User: My starting design is a 64-residue minibinder against a TIGR00725 family protein. How does it sit?

Target: MKKYTIAVVGDAFVDPNSEKYELAEKLGKALIDNGYRIVCGGLGGVMEAVSKGAFQSEYKEKGDVIGILPGFDKSSNEYIDISFSTGLDVIRNTIVANSDAVIAIGGGAGTLSEMAFAWTFHRLVIAYRIDGWSGKLADSKIDGRIRYPDIPDDRVYAVDNEIDSINFLSKLLPKYCRVYDGIKQSTRNNQ

Starting design: SKEEILEYLRRELDILETVLSGFQNILKKMKDLSKKERAQVKFHIRATQRKIREVKDQIEEVKQ

Computed backbone of the complex, before any changes:
């Protein structure tokens, strides 16, 4: 019974009464309700909102919300089940980006990096059509590579809510199974 | 072993070069980036290029 692990990335600072916070909170609950595990950077804003939403699910189990923290202590938002203090600061974003899928809600430079690495790693990338890098990259391709020849519409999939996000996850995750394997993969693509 | 280290470094290089191409594509193809957004992409391009140089240097050092 392997659970898919879904990274949620976005603004580190968000008004708790904003639309962006509410969208993230609803997504967190929906992910857990549908049997997914959540990974995030473990801090505030979207990371806190999605973590808080997860704790609202009656199906939540301990271990369903994982925080990949930037520093050496375990300072995280209060809604993290398991935390990893990496000491990698912004470089930890590649750990977050290498989840089974990445869902972006708004976001600045850090979110841009996470989306680009997730794309590079052949991961499913879903992006909310709201202000920030998620909206800028929604429905686009990050580069010209053909990541999955049998998925001609491979892109950053645009969504507006948690219902669309779950629908894309259920339909697409089983197809997004190609593991990026580095030099061998690059060499074969050049043949 | 020496060969295991080189394989790891070459994989890291491939990842960095691929993600660099992604950032460059964003800068080239997205016409509606604000001045701030464009600066964020350029920052990542420069940071990635710097890391690529470091990894290339490490590969040469290990080969010795």
């Amino acid at each position: 019974m392997k659970k898919y692990t879904i990274a949620v990335v976005g603004d580190a600072f968000v008004d708790p009464n904003s639309e962006k916070y509410e969208l993230a909170e609803k997504l967190g609950k929906a992910l857990i309700d549908n049997g997914y595990r959540i990974v995030c950077g473990g801090l505030g804003g979207v990371m806190e909102a999605v973590s808080k939403g997860a704790f609202q699910s009656e199906y939540k189990e301990k271990g369903d919300v994982i925080g990949i923290l930037p520093g050496f202590d375990k300072s995280s938002n209060e809604y993290i089940d398991i935390s990893f203090s990496t000491g990698l600061d912004v470089i930890r974003n590649t750990i977050v980006a290498n989840s089974d899928a990445v869902i972006a809600i708004g976001g600045g430079a850090g979110t841009l990096s996470e989306m680009a690495f997730a794309w590079t790693f052949h991961r499913l990338v879903i992006a909310y059509r709201i202000d920030g890098w998620s909206g800028k990259l929604a429905d686009s391709k990050i580069d010209g590579r053909i990541r999955y020849p049998d998925i001609p519409d491979d892109r950053v999939y645009a969504v507006d809510n948690e219902i669309d996000s779950i629908n894309f996850l259920s339909k697409l995750l089983p197809k997004y199974c190609r593991v990026y394997d580095g030099i061998k993969q690059s060499t074969r693509n050049n043949q | 072993s020496k060969e295991e280290i080189l394989e790891y470094l070459r994989r890291e290089l491939d990842i960095l070069e691929t993600v660099l191409s992604g950032f460059q594509n964003i800068l080239k193809k997205m016409k509606d980036l604000s001045k701030k957004e464009r600066a964020q992409v350029k920052f990542h391009i420069r940071a990635t290029q710097r890391k690529i140089r470091e990894v290339k240097d490490q590969i040469e050092e290990v080969k010795q």

Expert: The binder's first helix lays Ile15, Val19, Phe23 and Ile26 along a largely hydrophobic target surface that includes Leu112, Ala116, Phe117, Phe121, Trp133 and Leu137. Its connecting loop and second helix gather around target Trp133 and Lys136 and reach Ala109. All structures and binding effects here are computed predictions, not measurements.

User: If we introduce His44→Asn, should we expect the binder to improve?

Expert: His44, in the second helix, hydrogen-bonds to the backbone of target Ala109 and rests against Leu112. Yes, improvement is expected, and the swap is carried forward. Asn44 keeps the hydrogen bond without the Leu112 contact, so a smaller polar group may suffice. Elsewhere, binder Leu16 and Gln40 gain contacts with target Phe117 and Gly108 respectively, while binder Asn25 loses target Asp143.

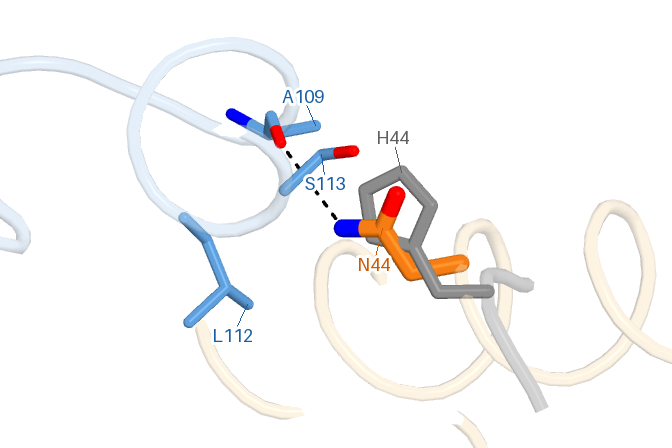
His44→Asn beside target Ala109, Leu112 and Ser113, with the old side chain gray, the new one orange and target residues blue. Each close-up shows one of several predicted models, with close polar atoms joined by dashes; the text counts only contacts that most of the models share.

User: Is the Leu33→Glu variant stronger or weaker than the best design so far?

Expert: Leu33, in the loop, lies against target Trp133 and Lys136. The variant is predicted to be far weaker. No reliable pose emerges, but a charged carboxylate probably makes a poor cover for the tryptophan ring.

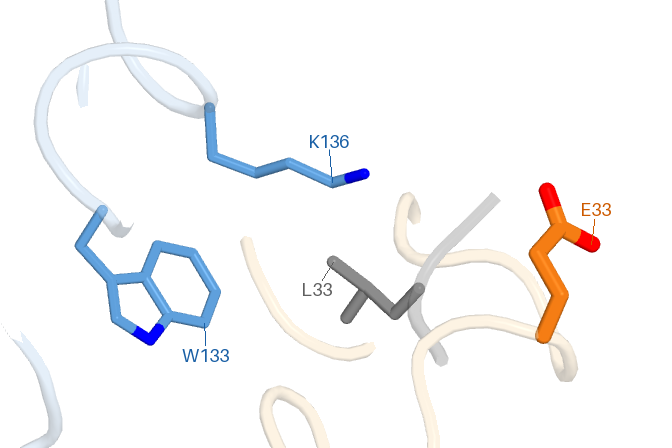
Leu33→Glu, laid onto the earlier design's pose, near target Trp133 and Lys136.

User: Tell me plainly whether Phe23→Trp helps or harms binding.

Expert: Phe23, in the first helix, nestles against target Leu112, Ser113 and Ala116. The swap harms predicted binding severely. The variant cannot be placed with confidence; tryptophan may be too bulky this close to the target helix.

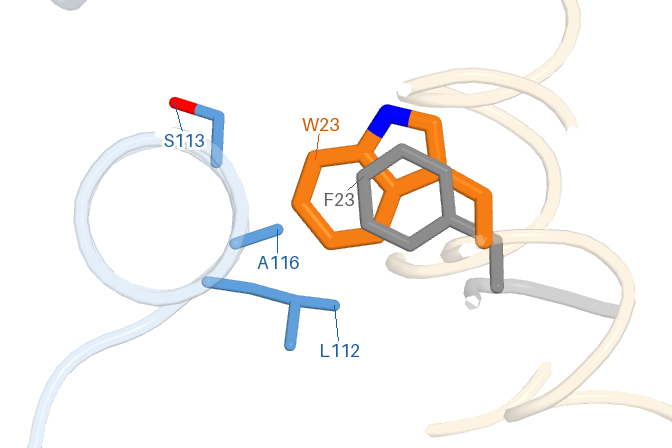
Phe23→Trp with target Leu112, Ser113 and Ala116.

User: What happens to binding when the binder carries Val19→Phe?

Expert: Val19, in the first helix, currently touches target Phe117 and Thr120. Binding is expected to deteriorate sharply. The new contacts are uncertain, though a large ring plausibly overfills a space that suits valine.

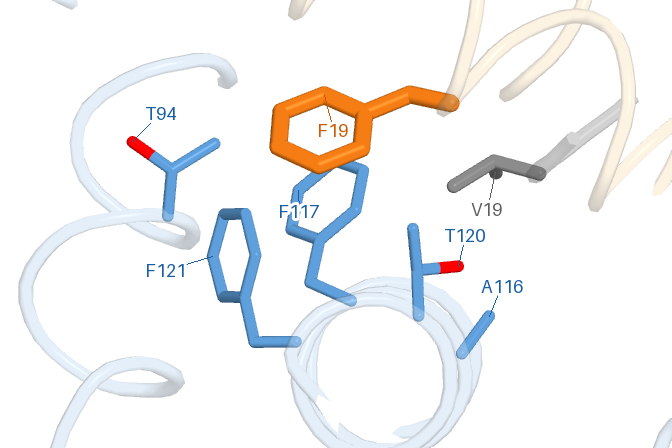
Val19→Phe amid target Ala116, Phe117, Thr120 and Phe121.

User: Could you tell me whether Ile26→Thr improves affinity?

Expert: Ile26, late in the first helix, sits against target Trp133 and Leu137. No, predicted affinity drops steeply. There is no dependable pose, but threonine, smaller and more polar, likely matches this greasy patch poorly.

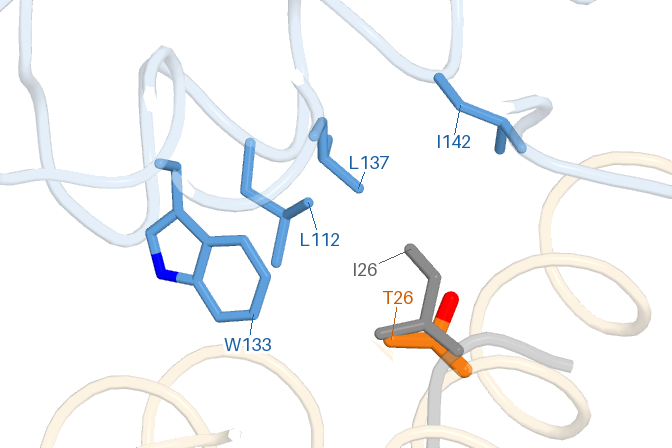
Ile26→Thr, overlaid on the earlier pose, with target Leu112, Trp133, Leu137 and Ile142.

User: Should we expect an improvement from Arg11→Met?

Expert: Arg11, in the first helix, only grazes target Asp181. No, expect a decline. Methionine just brushes target Tyr180 instead. Such faint contacts explain little, although losing a positive charge near Asp181 may matter.

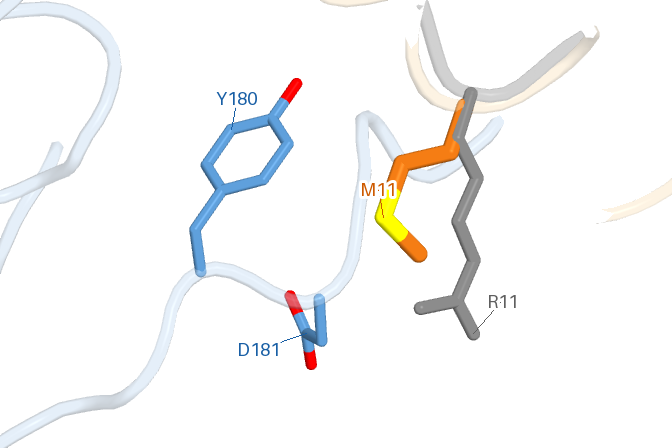
Arg11→Met near target Tyr180 and Asp181.

User: Which better describes the Ile26→Tyr variant, a stronger binder or a weaker one?

Expert: Ile26 still touches target Trp133 and Leu137. The prediction is a much weaker binder, with no trustworthy pose. Given the threonine trial, this site seems to need a nonpolar side chain of moderate size.

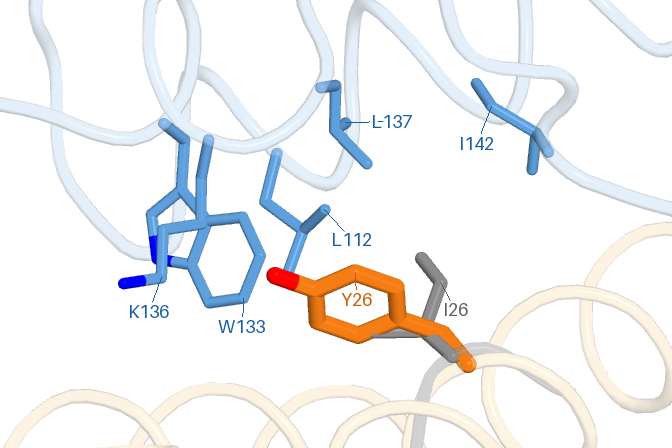
Ile26→Tyr, overlaid on the earlier pose, with target Trp133, Lys136 and Leu137.

User: Does Gln40→Asp help or harm?

Expert: Gln40, in the second helix, touches target Gly108 and Ala109 and hydrogen-bonds to Trp133. The swap helps predicted binding and joins Asn44 in the best design so far. Asp40 gives up Gly108, keeps Ala109 and the hydrogen bond, and now also presses against Trp133. Its shorter side chain may present an acceptor more snugly to the ring's NH.

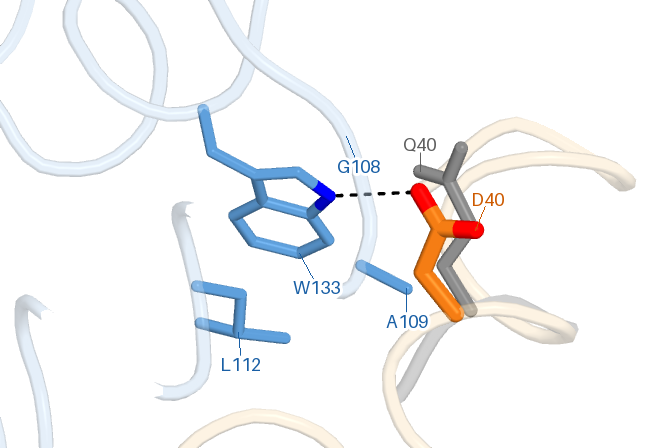
Gln40→Asp with target Gly108, Ala109, Leu112 and Trp133.

User: With Asp40 in place, what happens when the binder carries Phe23→Trp?

Expert: Phe23 still meets target Leu112, Ser113 and Ala116. Modelled binding again deteriorates greatly, and the pose is again unresolved. The change at position 40 apparently does nothing to accommodate the larger ring.

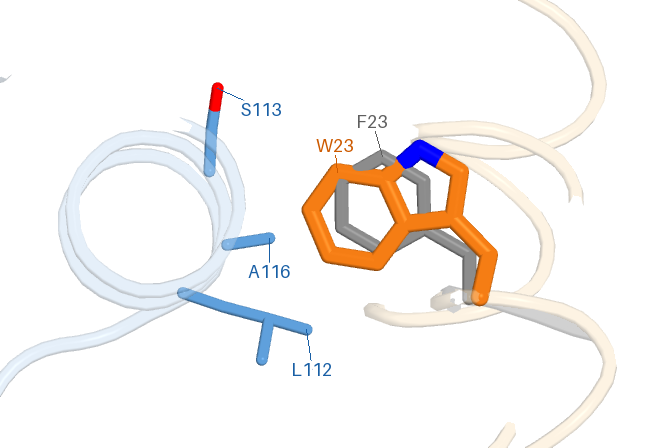
Phe23→Trp beside target Leu112, Ser113 and Ala116.

User: Can you tell me whether Asp40→Pro improves affinity?

Expert: Asp40 touches target Ala109 and Trp133, hydrogen-bonding to the latter. No, computed affinity drops, so Asp40 stays. Proline retains only Ala109, while target Trp133 also loses binder Glu37 and gains binder Met30. The missing hydrogen bond is a likely cause, and proline may strain the helix.

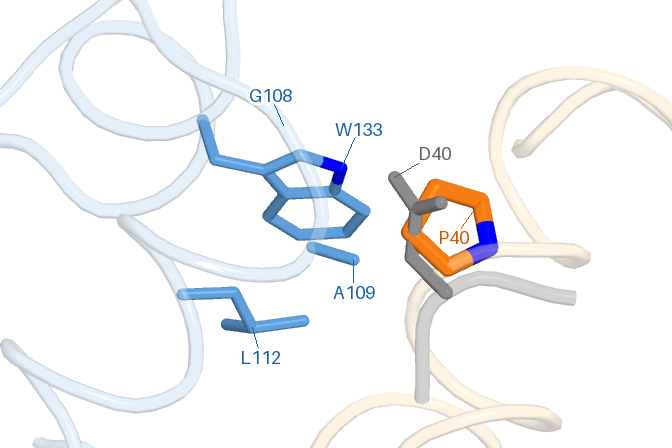
Asp40→Pro with target Gly108, Ala109, Leu112 and Trp133.

User: If we introduce Asp14→Asn, should the binder improve?

Expert: Asp14, in the first helix, hydrogen-bonds to target Tyr180 and Ser186 in the starting design, but by now only skims Tyr180. Yes, improvement is expected, and the swap is kept. Asn14 settles against target Gly182 and hydrogen-bonds to its backbone, while binder Ile15 shifts from target Tyr180 to Asp181. A neutral amide, able to donate a hydrogen bond, may suit this loop better than a negative charge near Asp181.

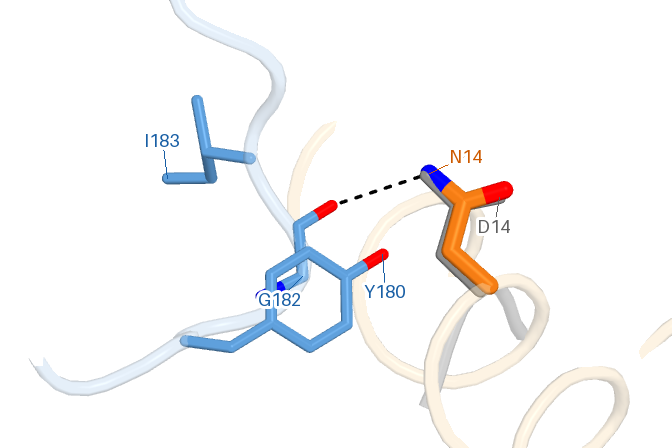
Asp14→Asn near target Tyr180, Gly182 and Ile183.

User: Is Val19→Pro stronger or weaker than the best design so far?

Expert: Val19 rests on target Phe117 and Thr120. The variant is predicted to be far weaker. Proline keeps both contacts, and binder Asn14 gains a hydrogen bond to target Tyr180. However, binder Ile15 loses target Asp181 and Gly182, and binder Leu16 loses target Phe117. Lacking a backbone NH, proline probably distorts the helix and displaces its neighbours.

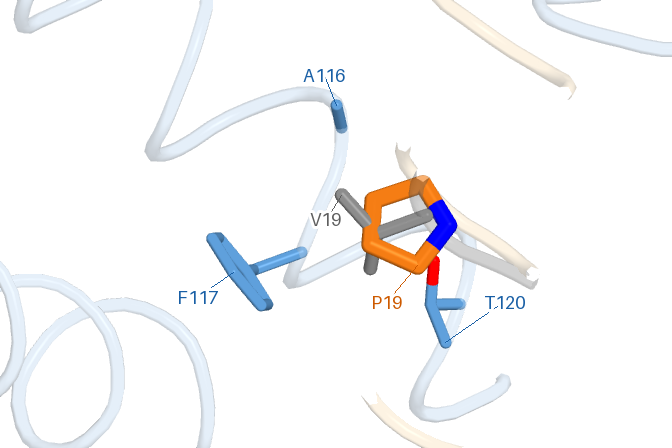
Val19→Pro with target Ala116, Phe117 and Thr120.

User: Tell me plainly whether Arg11→His helps or harms.

Expert: Arg11 now lies along target Asp181, Gly182 and Ile183. The swap harms predicted binding. Histidine keeps Gly182 and Ile183 and hydrogen-bonds to the Gly182 backbone, but binder Asn14 loses its hold there, and binder residues 11 and 15 both leave Asp181. As with methionine, arginine's reach and charge may be what is missing.

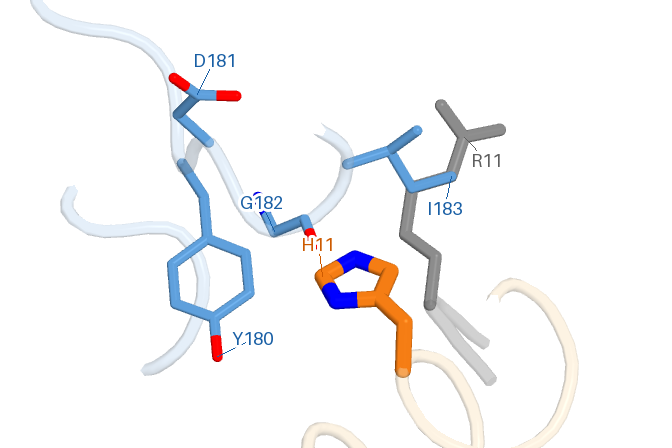
Arg11→His beside target Tyr180, Asp181, Gly182 and Ile183.

User: What happens to binding with Ile15→His?

Expert: Ile15, in the first helix, contacts target Phe117, Phe121, Asp181 and Gly182. Binding is expected to deteriorate badly. Histidine touches only Phe121 and Tyr180; binder Arg11 loses target Gly182 and Ile183, and binder Asn14 loses its hydrogen bond. A polar ring seems a poor substitute for a hydrophobic wedge between the target's helix and loop.

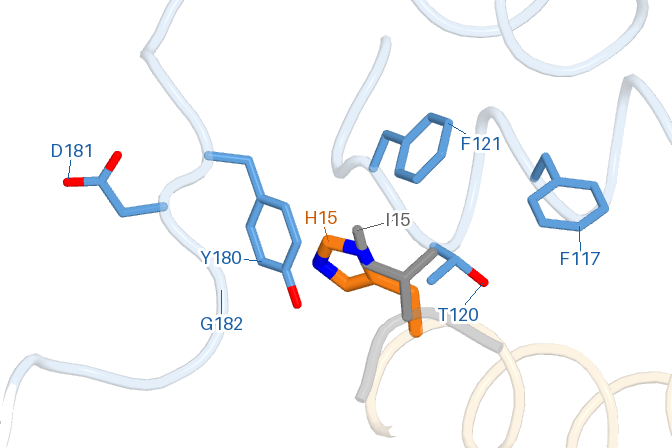
Ile15→His amid target Phe117, Phe121, Tyr180, Asp181 and Gly182.

User: Could you tell me whether Phe23→Leu improves affinity?

Expert: Phe23 covers target Leu112, Ser113 and Ala116. No, predicted affinity is about steady, and Phe23 stays. Leucine keeps Leu112 and Ala116, while binder Asn44 picks up Ser113. The site seems to need a hydrophobic group smaller than tryptophan, aromatic or not.

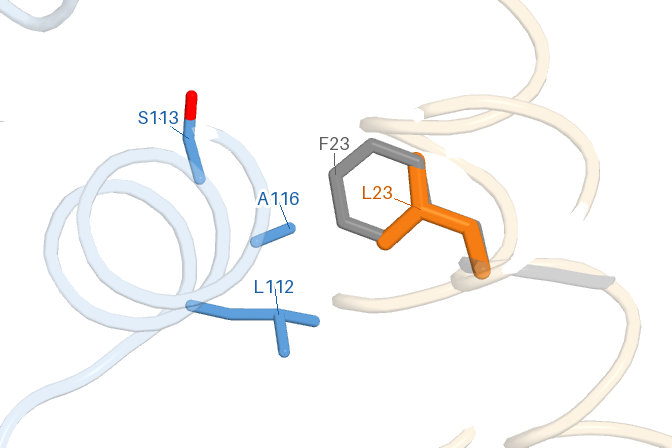
Phe23→Leu with target Leu112, Ser113 and Ala116.

User: Should we expect Asn14→Ala to improve the binder?

Expert: Asn14 touches target Gly182 and hydrogen-bonds to its backbone. No, expect a decline. Alanine makes no lasting target contact, and binder Ile15 loses target Asp181 and Gly182, suggesting that the amide helps hold this loop close.

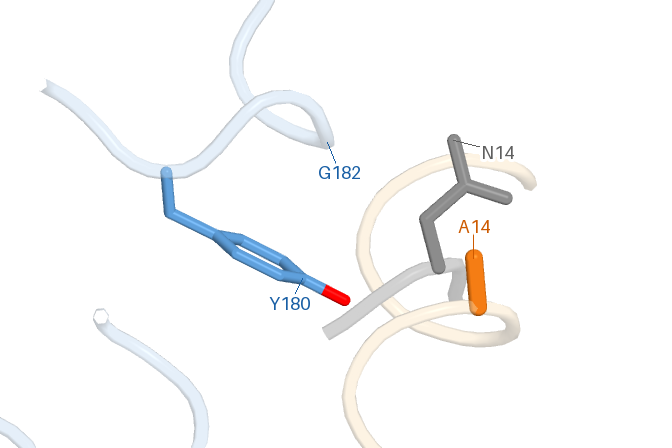
Asn14→Ala near target Tyr180 and Gly182.

User: Which design is best overall, and what does this target want?

Expert: The best carries His44→Asn + Gln40→Asp + Asp14→Asn. It is predicted to bind far better than the start, with a confidently modelled interface.

Final design: SKEEILEYLRRELNILETVLSGFQNILKKMKDLSKKERADVKFNIRATQRKIREVKDQIEEVKQ

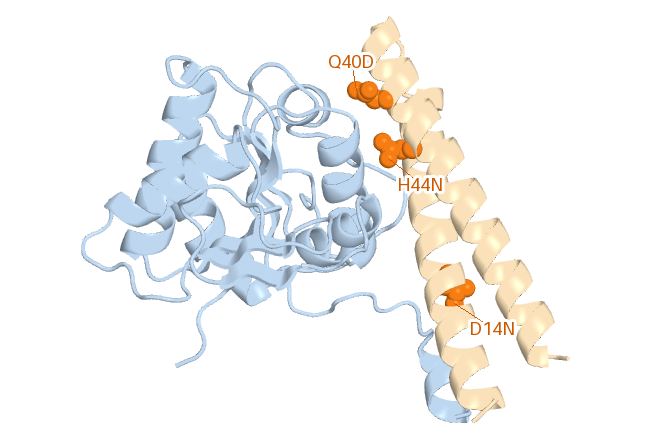
The whole final complex, with the target pale blue, the binder pale orange and side chains that differ from the start as orange spheres.

The predictions favor a closely fitted hydrophobic core: binder Ile15 and Val19 at target Phe117, phenylalanine or leucine at binder position 23 against target Leu112 and Ala116, and binder Ile26 and Leu33 around target Trp133.

At the edges, they favor compact hydrogen-bonding side chains: binder Asn14 to the target's Gly182 backbone, Asp40 to its Trp133, and Asn44 to its Ala109 backbone. Binder position 11, beside target Asp181, fares better with long, positive arginine than with methionine or histidine.

They argue against bulkier rings at binder positions 19, 23 and 26, polar or charged replacements at 15, 26 and 33, proline at helical positions 19 and 40, and trimming away the amide at 14.